Nanobody design against an Agaricomycetes glutathione peroxidase

The target is glutathione peroxidase from Agaricomycetes: MQSSSASSSYTTHYQLRLMAVKDLAESTINDNTIAFFSKSWCPYCKAAKALFKEKYPDTQIKIVELDETEGGDDLQSYLADKTGQRSVPNVFINKKHVGGNDKIQALQKQGELIKLINPKA

The starting nanobody, numbered sequentially rather than by an antibody scheme, is: QVQLQESGGGLVQAGGSLRLSCAASGITSDKYVSAWYRQTPGKQRERIAIIFPDGSTKYVDSVKGRFTISRDDAKNTMYLQMNSLIPEDTAVYYCNLNEHTGGGVDDFWGRGTQVTVSS

Co-folded model of the target and the binder:
Amino acid sequence: MQSSSASSSYTTHYQLRLMAVKDLAESTINDNTIAFFSKSWCPYCKAAKALFKEKYPDTQIKIVELDETEGGDDLQSYLADKTGQRSVPNVFINKKHVGGNDKIQALQKQGELIKLINPKA
Amino acid sequence: QVQLQESGGGLVQAGGSLRLSCAASGITSDKYVSAWYRQTPGKQRERIAIIFPDGSTKYVDSVKGRFTISRDDAKNTMYLQMNSLIPEDTAVYYCNLNEHTGGGVDDFWGRGTQVTVSS
């Protein structure tokens, strides 16, 4: 049973947290060549990270581990609303939403991933 | 679609115990990761316990030794045994399940169950 006073306080803090997670998501996406939203235990995340480390070791990447980040579940919901994808890994390259591990692996095999990373090359 | 329902919450005196249950339906994979989170008013949700498909577990320090996560795969039910409860354990407890997809993992949440520990 919710009390009206507790609900009001919770709502205000919730709005502040939503602003903070939006700011973290957008700065991660806008300030880094690769924005990589992840869960630390996820084997698909580990596979995509390994690809970037092996093939693009000098490319700037920011990894946010949603399972280890305060507000990570709200951040994940924000990304789902933004992109239509809730699943991890959830990858952005040069501010554009790319997708998960299957998309990243396919783009690399097709020779298209480098073009997303270095569009002026 | 996976649906999760928590139960077993309630009011308990400090030093007491509760066992939370999370019944899952709609699971399509035998490989999933389950976790318990909790949230107090004004704070973000905190993952306090996680169990992996191989049965290995991890806990945050504040509950280690007092709480035990387990699962019953035959019933698609996850549990949190909470012993030696203290007032600081008062929170809404959420069940979380991560299920493998073709290119990643999707997660699902229950609606939560209130645990209140009185002094």
């Amino acid at each position: 049973m919710q009390s009206s006073s507790a609900s009001s306080s919770y709502t205000t803090h919730y709005q502040l947290r939503l602003m903070a997670v939006k700011d973290l998501a957008e700065s991660t996406i806008n300030d880094n060549t690769i924005a990589f939203f992840s869960k630390s235990w996820c084997p698909y995340c580990k596979a995509a990270k390994a690809l970037f480390k092996e093939k693009y070791p000098d490319t700037q990447i920011k990894i946010v581990e949603l399972d280890e980040t305060e507000g990570g579940d709200d951040l994940q919901s924000y990304l789902a609303d933004k992109t239509g994808q809730r699943s991890v890994p959830n990858v952005f390259i040069n501010k554009k939403h790319v997708g998960g591990n299957d998309k990243i692996q396919a783009l690399q095999k097709q020779g298209e991933l480098i073009k997303l990373i270095n569009p002026k090359a | 679609q996976v649906q999760l329902q928590e139960s077993g919450g309630g009011l308990v005196q400090a030093g007491g115990s509760l066992r939370l249950s999370c019944a899952a339906s709609g699971i399509t994979s035998d490989k999933y990761v389950s976790a318990w989170y909790r949230q107090t008013p004004g704070k973000q949700r905190e993952r306090i316990a996680i169990i992996f498909p191989d049965g290995s577990t991890k806990y945050v320090d504040s509950v280690k030794g007092r709480f035990t996560i387990s699962r019953d795969d035959a019933k698609n039910t996850m549990y949190l045994q909470m012993n030696s409860l203290i007032p600081e354990d008062t929170a809404v407890y959420y069940c979380n399940l991560n299920e493998h997809t073709g290119g990643g993992v999707d997660d699902f949440w229950g609606r939560g169950t209130q645990v209140t520990v009185s002094s």

None of these binders has been made or tested, and all structures and binding effects are computed predictions.

The first candidate changes two CDR3 residues of the starting sequence, G to V at position 103 and V to Y at position 105. G103 makes a backbone hydrogen bond with target N101, while V105 rests against target W41, C42 and Y44 and bonds backbone to backbone with target V88. Modelled with the target, this variant seems a far weaker binder, and it is dropped. It has no reliable placement. Tyrosine may overfill the valine's site, or position 103 may need glycine's flexibility, but the two effects cannot be separated.

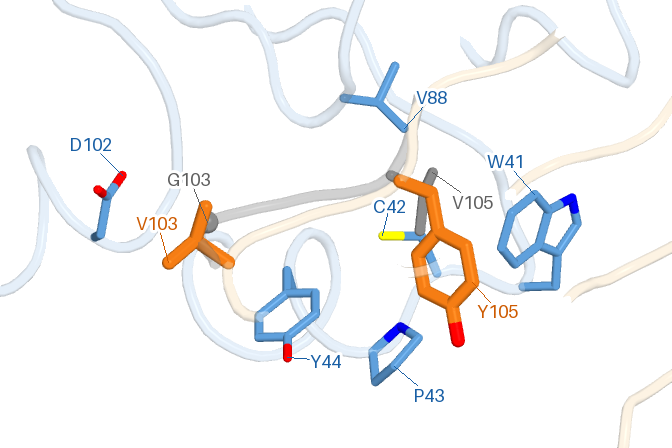
G to V at 103 and V to Y at 105 near target W41, C42, Y44 and V88, with old side chains gray, new ones orange and target residues blue. The close-ups each come from a single predicted structure, whose polar contacts are dashed; the discussion ignores those that don't recur across predictions.

The next candidate has D to E at position 107 in CDR3. D107 forms salt bridges with target K39 and R86 and a hydrogen bond with target Q76. With this mutation, predicted affinity falls steeply, so the parent sequence stays. The model cannot settle on a binding mode. Glutamate keeps the charge, but its extra methylene probably carries the carboxylate past the point where these partners converge.

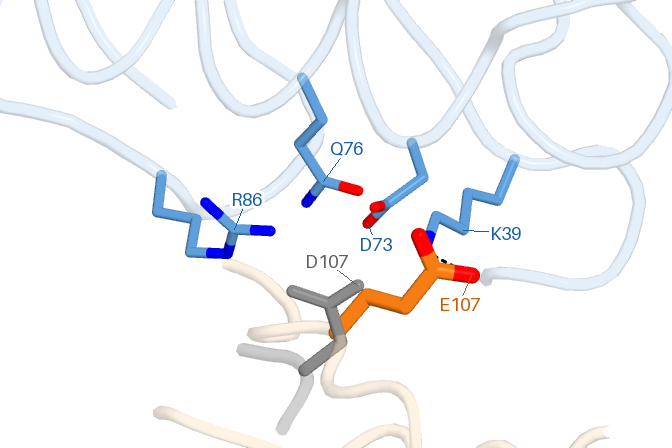
D to E at 107, with target K39, D73, Q76 and R86.

Another candidate pairs G to I at position 104 with V to F at position 105. G104 only grazes target Y44, V88 and P89, beside the snugly seated V105. Interaction with the target is expected to be strongly disfavoured, and neither mutation is kept. No dependable complex emerges. Two larger side chains may crowd this stretch of CDR3, though either could be responsible.

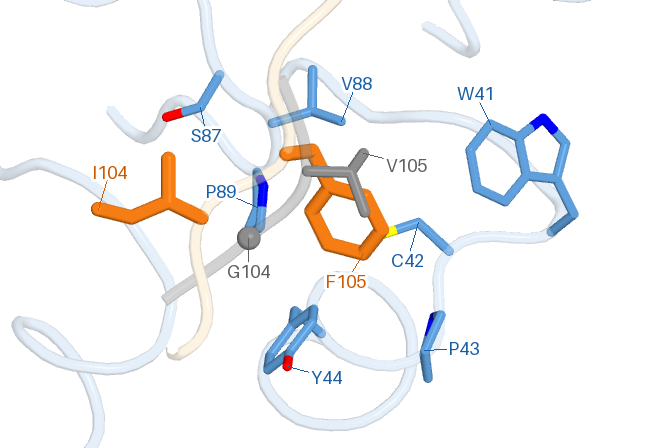
G to I at 104 and V to F at 105, laid onto the parent's pose near target W41, Y44, V88 and P89.

G to S at position 104 alters the same lightly touching glycine on its own. Predicted binding remains comparable, and the parent sequence is retained. S104 brushes target Y44, S87 and V88. Elsewhere, binder G42 gains a backbone hydrogen bond to target R17, and binder T101 loses one to target Y44. A small polar side chain apparently fits here without adding much.

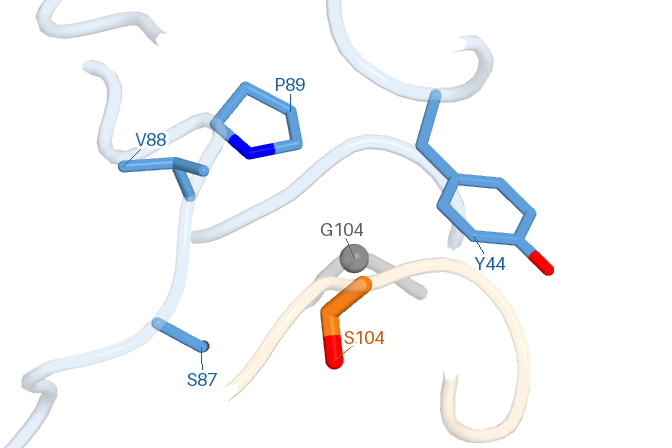
G to S at 104, with target Y44, S87, V88 and P89.

T to A at position 101 changes the CDR3 residue whose backbone hydrogen bonds to target Y44. The modelled variant appears to be a weaker binder and is set aside. Its position on the target is uncertain. The contacts do not explain this, since alanine has the same backbone and the previous candidate loses that bond at no net cost. Threonine may help shape the loop.

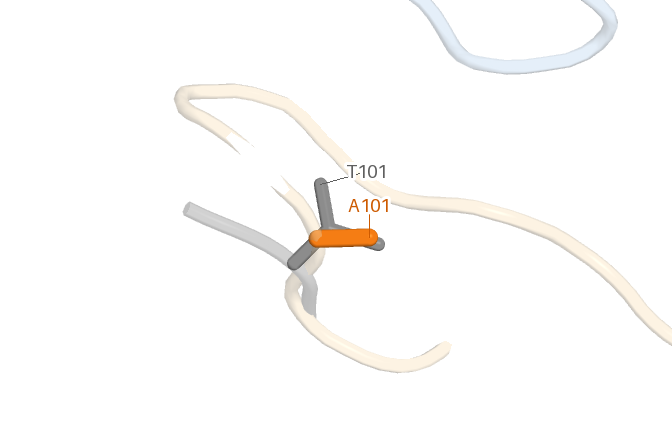
T to A at 101, with no target residue close enough to draw.

In CDR2, F to Y at position 52 adds a hydroxyl to a ring that lies against target W41. Computed affinity drops, and the parent sequence stands. The variant has no well-defined docking. Plausibly the hydroxyl lands in nonpolar surroundings, where it gives up water without finding a new partner.

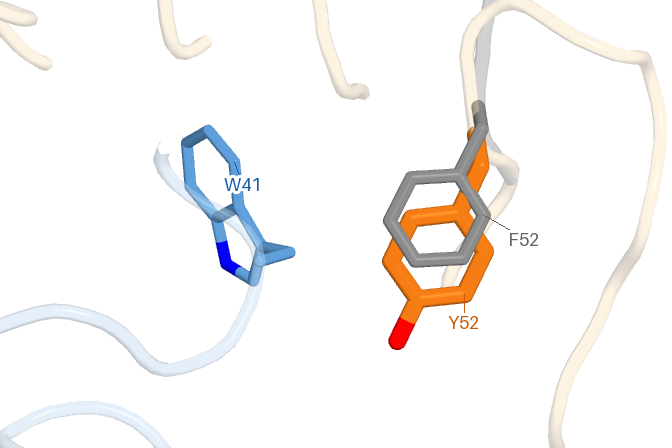
F to Y at 52, beside target W41.

D to S at position 107 returns to the aspartate that engages target K39, R86 and Q76. The interaction is predicted to be heavily disfavoured, so the aspartate stays. No trustworthy arrangement is found. Serine is short and neutral and cannot form salt bridges. Together with the glutamate result, this suggests that the site needs both the charge and the exact reach of aspartate.

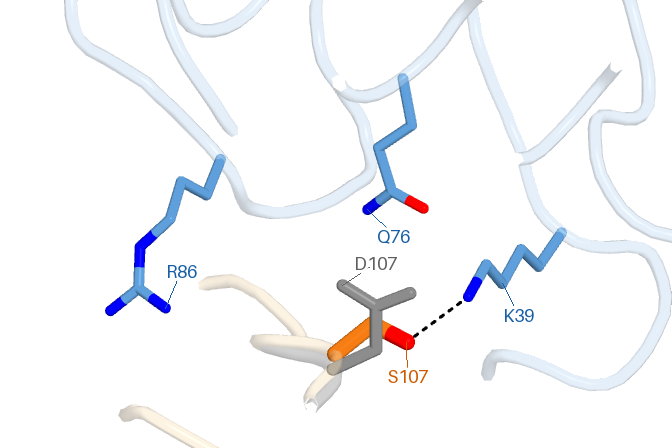
D to S at 107, with target K39, Q76 and R86.

I to L at position 50 rearranges a CDR2 side chain that makes only glancing contact with target W41. Modelled binding deteriorates, and the mutation is discarded. The complex is poorly defined. So light a contact explains little, but isoleucine's branching next to the backbone may support the strand and nearby residues that face the target.

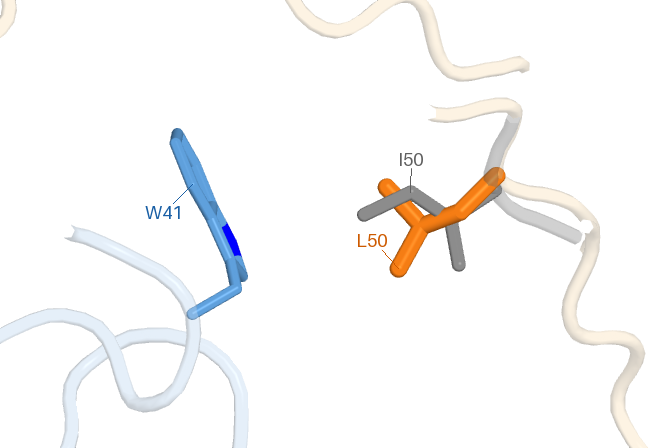
I to L at 50, beside target W41.

I to W at position 50 puts a large aromatic ring at that same spot on the fringe of target W41. In the model this variant looks a much weaker binder, and it is not kept. It finds no convincing fit. As leucine also costs predicted binding, the position probably depends on isoleucine's shape, with tryptophan's bulk adding a further penalty.

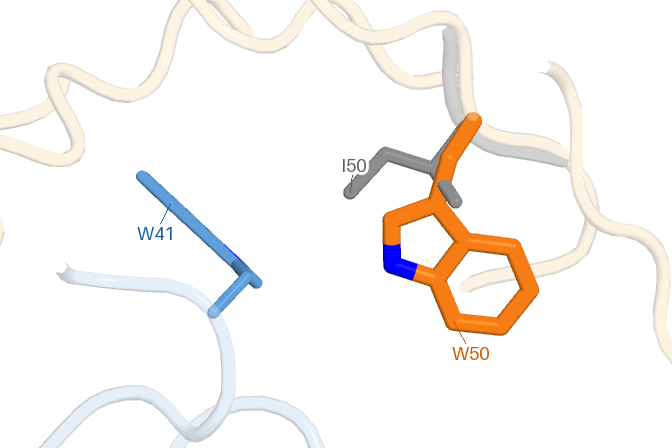
I to W at 50, laid onto the parent's pose beside target W41.

G to W at position 104 replaces the glycine that skims target Y44, V88 and P89. Predicted affinity plunges, leaving the parent sequence unchanged. The binder cannot be placed with any certainty. Since serine is tolerated, the likely problem is size, with too little room for an indole ring between CDR3 and the target.

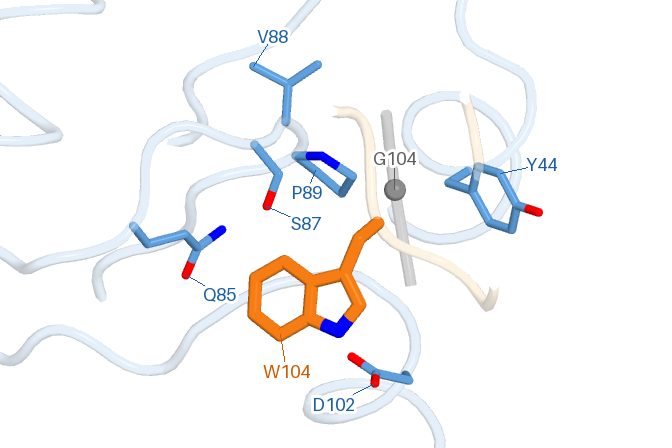
G to W at 104, laid onto the parent's pose near target Y44, S87, V88, P89 and D102.

The next candidate combines N to S at position 98 with V to T at position 105. N98 hydrogen bonds to target K39 and leans on target W41, and V105 sits among target W41, C42 and Y44. Interaction is computed to be strongly disfavoured, and both mutations are dropped. No clear binding mode remains. Serine may fall short of the lysine, and threonine brings a hydroxyl into a largely nonpolar site, so either could account for the loss.

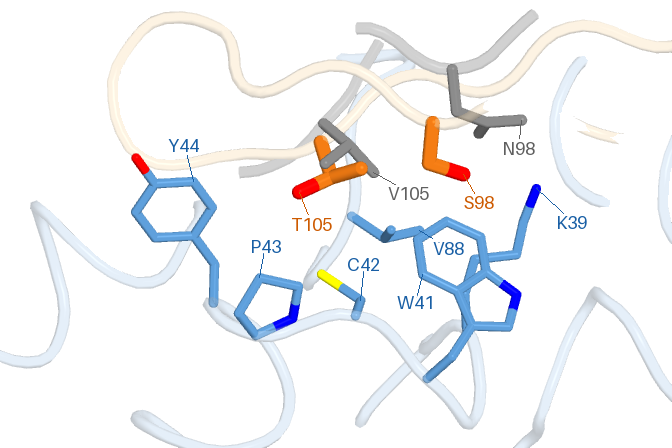
N to S at 98 and V to T at 105, with target K39, W41, C42, Y44 and V88.

G to Y at position 102 changes a CDR3 glycine in faint contact with target Y44 and D102. Predicted binding declines, and the glycine is kept. The model gives no firm orientation. This part of the loop may need backbone angles that glycine adopts more easily than other residues.

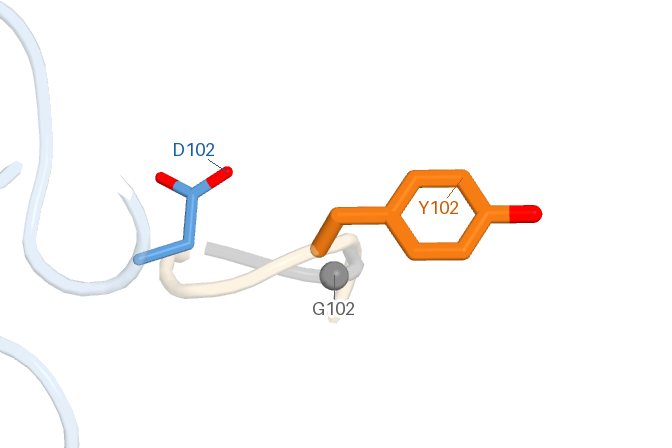
G to Y at 102, near target D102.

D to G at position 106 removes a CDR3 side chain that only just reaches target R86 and S87. The variant is seemingly a far weaker binder in the model and goes no further. Its placement is unreliable. The slight contact hardly accounts for this, but a glycine here may loosen the backbone between binder V105 and D107, both of which are closely engaged.

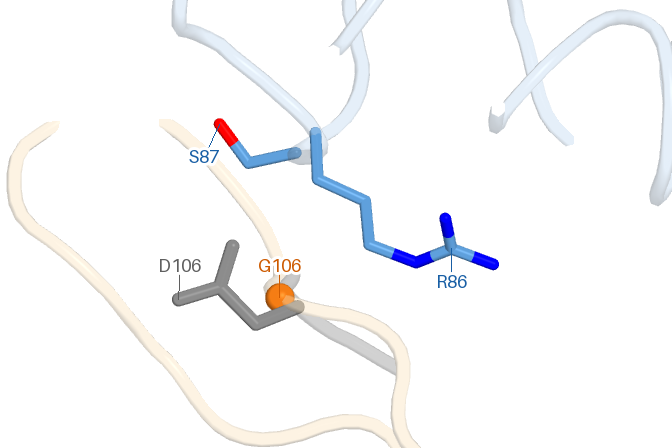
D to G at 106, with target R86 and S87.

Another candidate joins G to N at position 104 with D to L at position 106. Both original residues touch lightly, G104 at target Y44, V88 and P89, and D106 at target R86 and S87. Predicted affinity climbs, and this candidate becomes the parent sequence.

N104 hydrogen bonds to target D102 and to the backbone of target N101, while L106 lies against target R86 and S87. Binder V105 gains close contact with target V88, although the backbone bonds from binder T101 and G103 are lost. Asparagine seems compact enough to fit and long enough to reach polar partners. Leucine may cover the aliphatic stem of the arginine while keeping the loop firmer than glycine does. Neither mutation is tried alone, so the gain belongs to the pair.

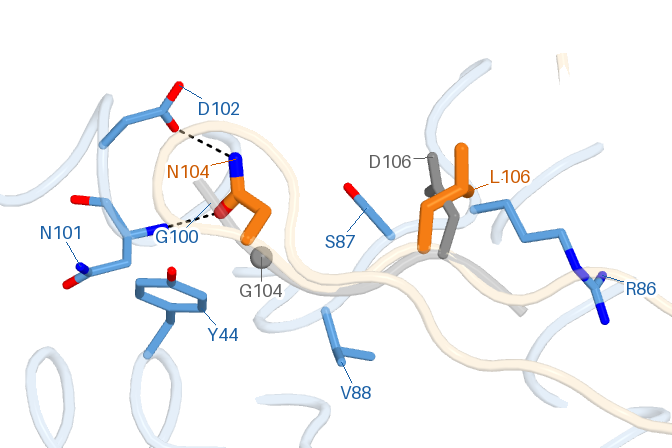
G to N at 104 and D to L at 106, with target R86, S87, V88, N101 and D102.

P to S at position 53 changes a CDR2 residue that has no lasting contact with the target. Interaction is predicted to be favoured, and the mutation joins the parent sequence. S53 makes no steady contact either, so the contacts do not explain the gain. Releasing proline's constraint may let neighbouring binder F52 settle better against target W41.

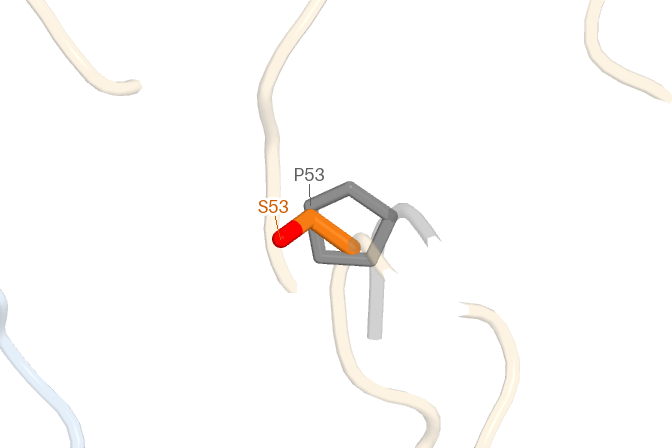
P to S at 53, with no target residue close enough to draw.

The following candidate carries I to L at position 50 and G to L at position 102. In the parent sequence, I50 grazes target W41 and G102 grazes target D102. Computed binding deteriorates sharply, and neither mutation is kept. Both leucines make the same slight contacts as the residues they replace, which leaves the loss unexplained. Each position has already proved sensitive in a single mutation, so both may contribute through the binder's own shape.

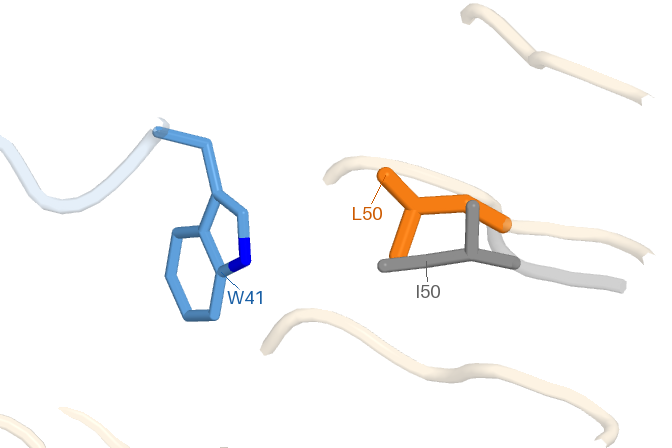
I to L at 50, shown beside target W41.

In CDR1, T to I at position 28 swaps a residue with no persistent target contact. As modelled, this variant seems a weaker binder, so the threonine stays. I28 also stays clear of the target, and the contacts offer no reason. An exposed hydrophobic group, or the loss of a hydroxyl, may unsettle the loop.

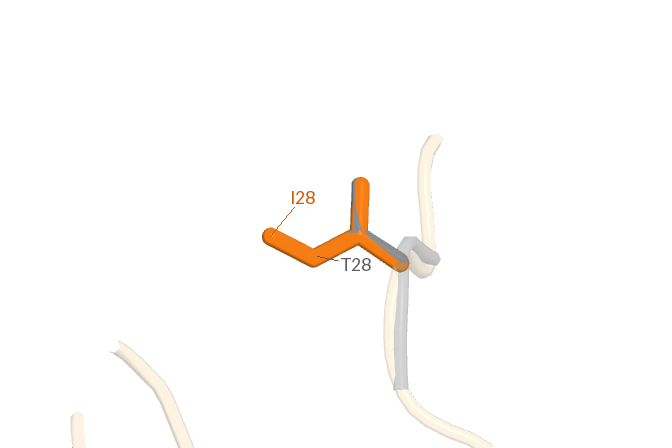
T to I at 28, with no target residue close enough to draw.

H to F at position 100 changes a CDR3 ring that rests on target Y44. Predicted affinity rises, and the mutation is carried forward. F100 keeps that contact and also meets target W41 and P43. A slightly larger, nonpolar ring probably suits this patch of aromatic and proline side chains better than histidine's polar one.

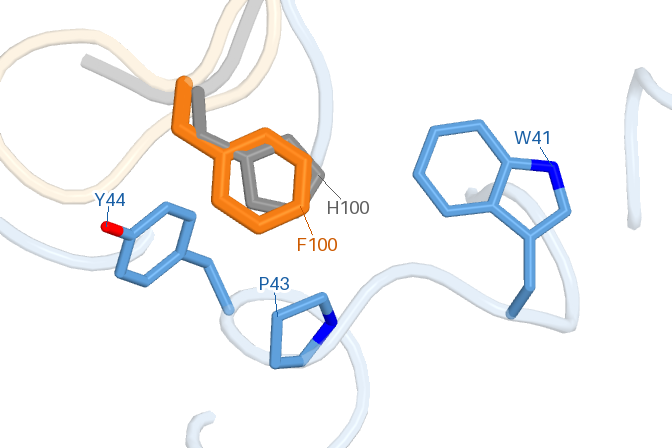
H to F at 100, with target W41, P43 and Y44.

This last candidate is the best overall, with P to S at position 53, H to F at position 100, G to N at position 104 and D to L at position 106. It is predicted to bind far better than the starting nanobody, with a confidently modelled interface.

Its sequence is: QVQLQESGGGLVQAGGSLRLSCAASGITSDKYVSAWYRQTPGKQRERIAIIFSDGSTKYVDSVKGRFTISRDDAKNTMYLQMNSLIPEDTAVYYCNLNEFTGGNVLDFWGRGTQVTVSS

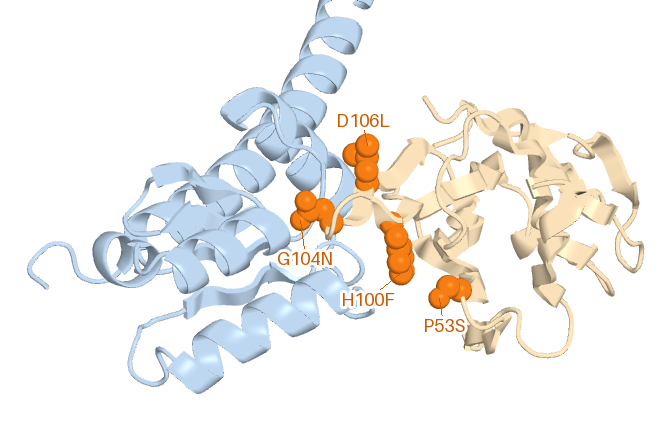
The whole final complex, with the target pale blue, the binder pale orange and side chains that differ from the start as orange spheres.

The predictions favour a binder that surrounds target W41 and the adjoining C42, P43 and Y44 with well-fitted, mostly nonpolar side chains. Binder V33, F52, F100 and V105 do this, with V105 also bonding to the backbone of target V88. Binder N98 adds contact with target W41 and a hydrogen bond to target K39. Aspartate is preferred at position 107, facing target K39, R86 and Q76. A compact polar asparagine at 104, directed at target N101 and D102, is favoured together with leucine at 106 against target R86 and S87. In the framework, which is never varied, binder R45 and R47 pair with target D73 and D67, and binder Q44 meets target E70 and G71.

The predictions argue against changing the length or charge at binder position 107, adding bulk at 102, or placing tryptophan at 104, glycine at 106 or a hydroxyl on the ring at 52. Every candidate that replaces V105 fares far worse, although always with a second mutation present. Binder residues with little side-chain contact also count, as the models prefer to keep T28, I50 and T101 and to have serine rather than proline at 53.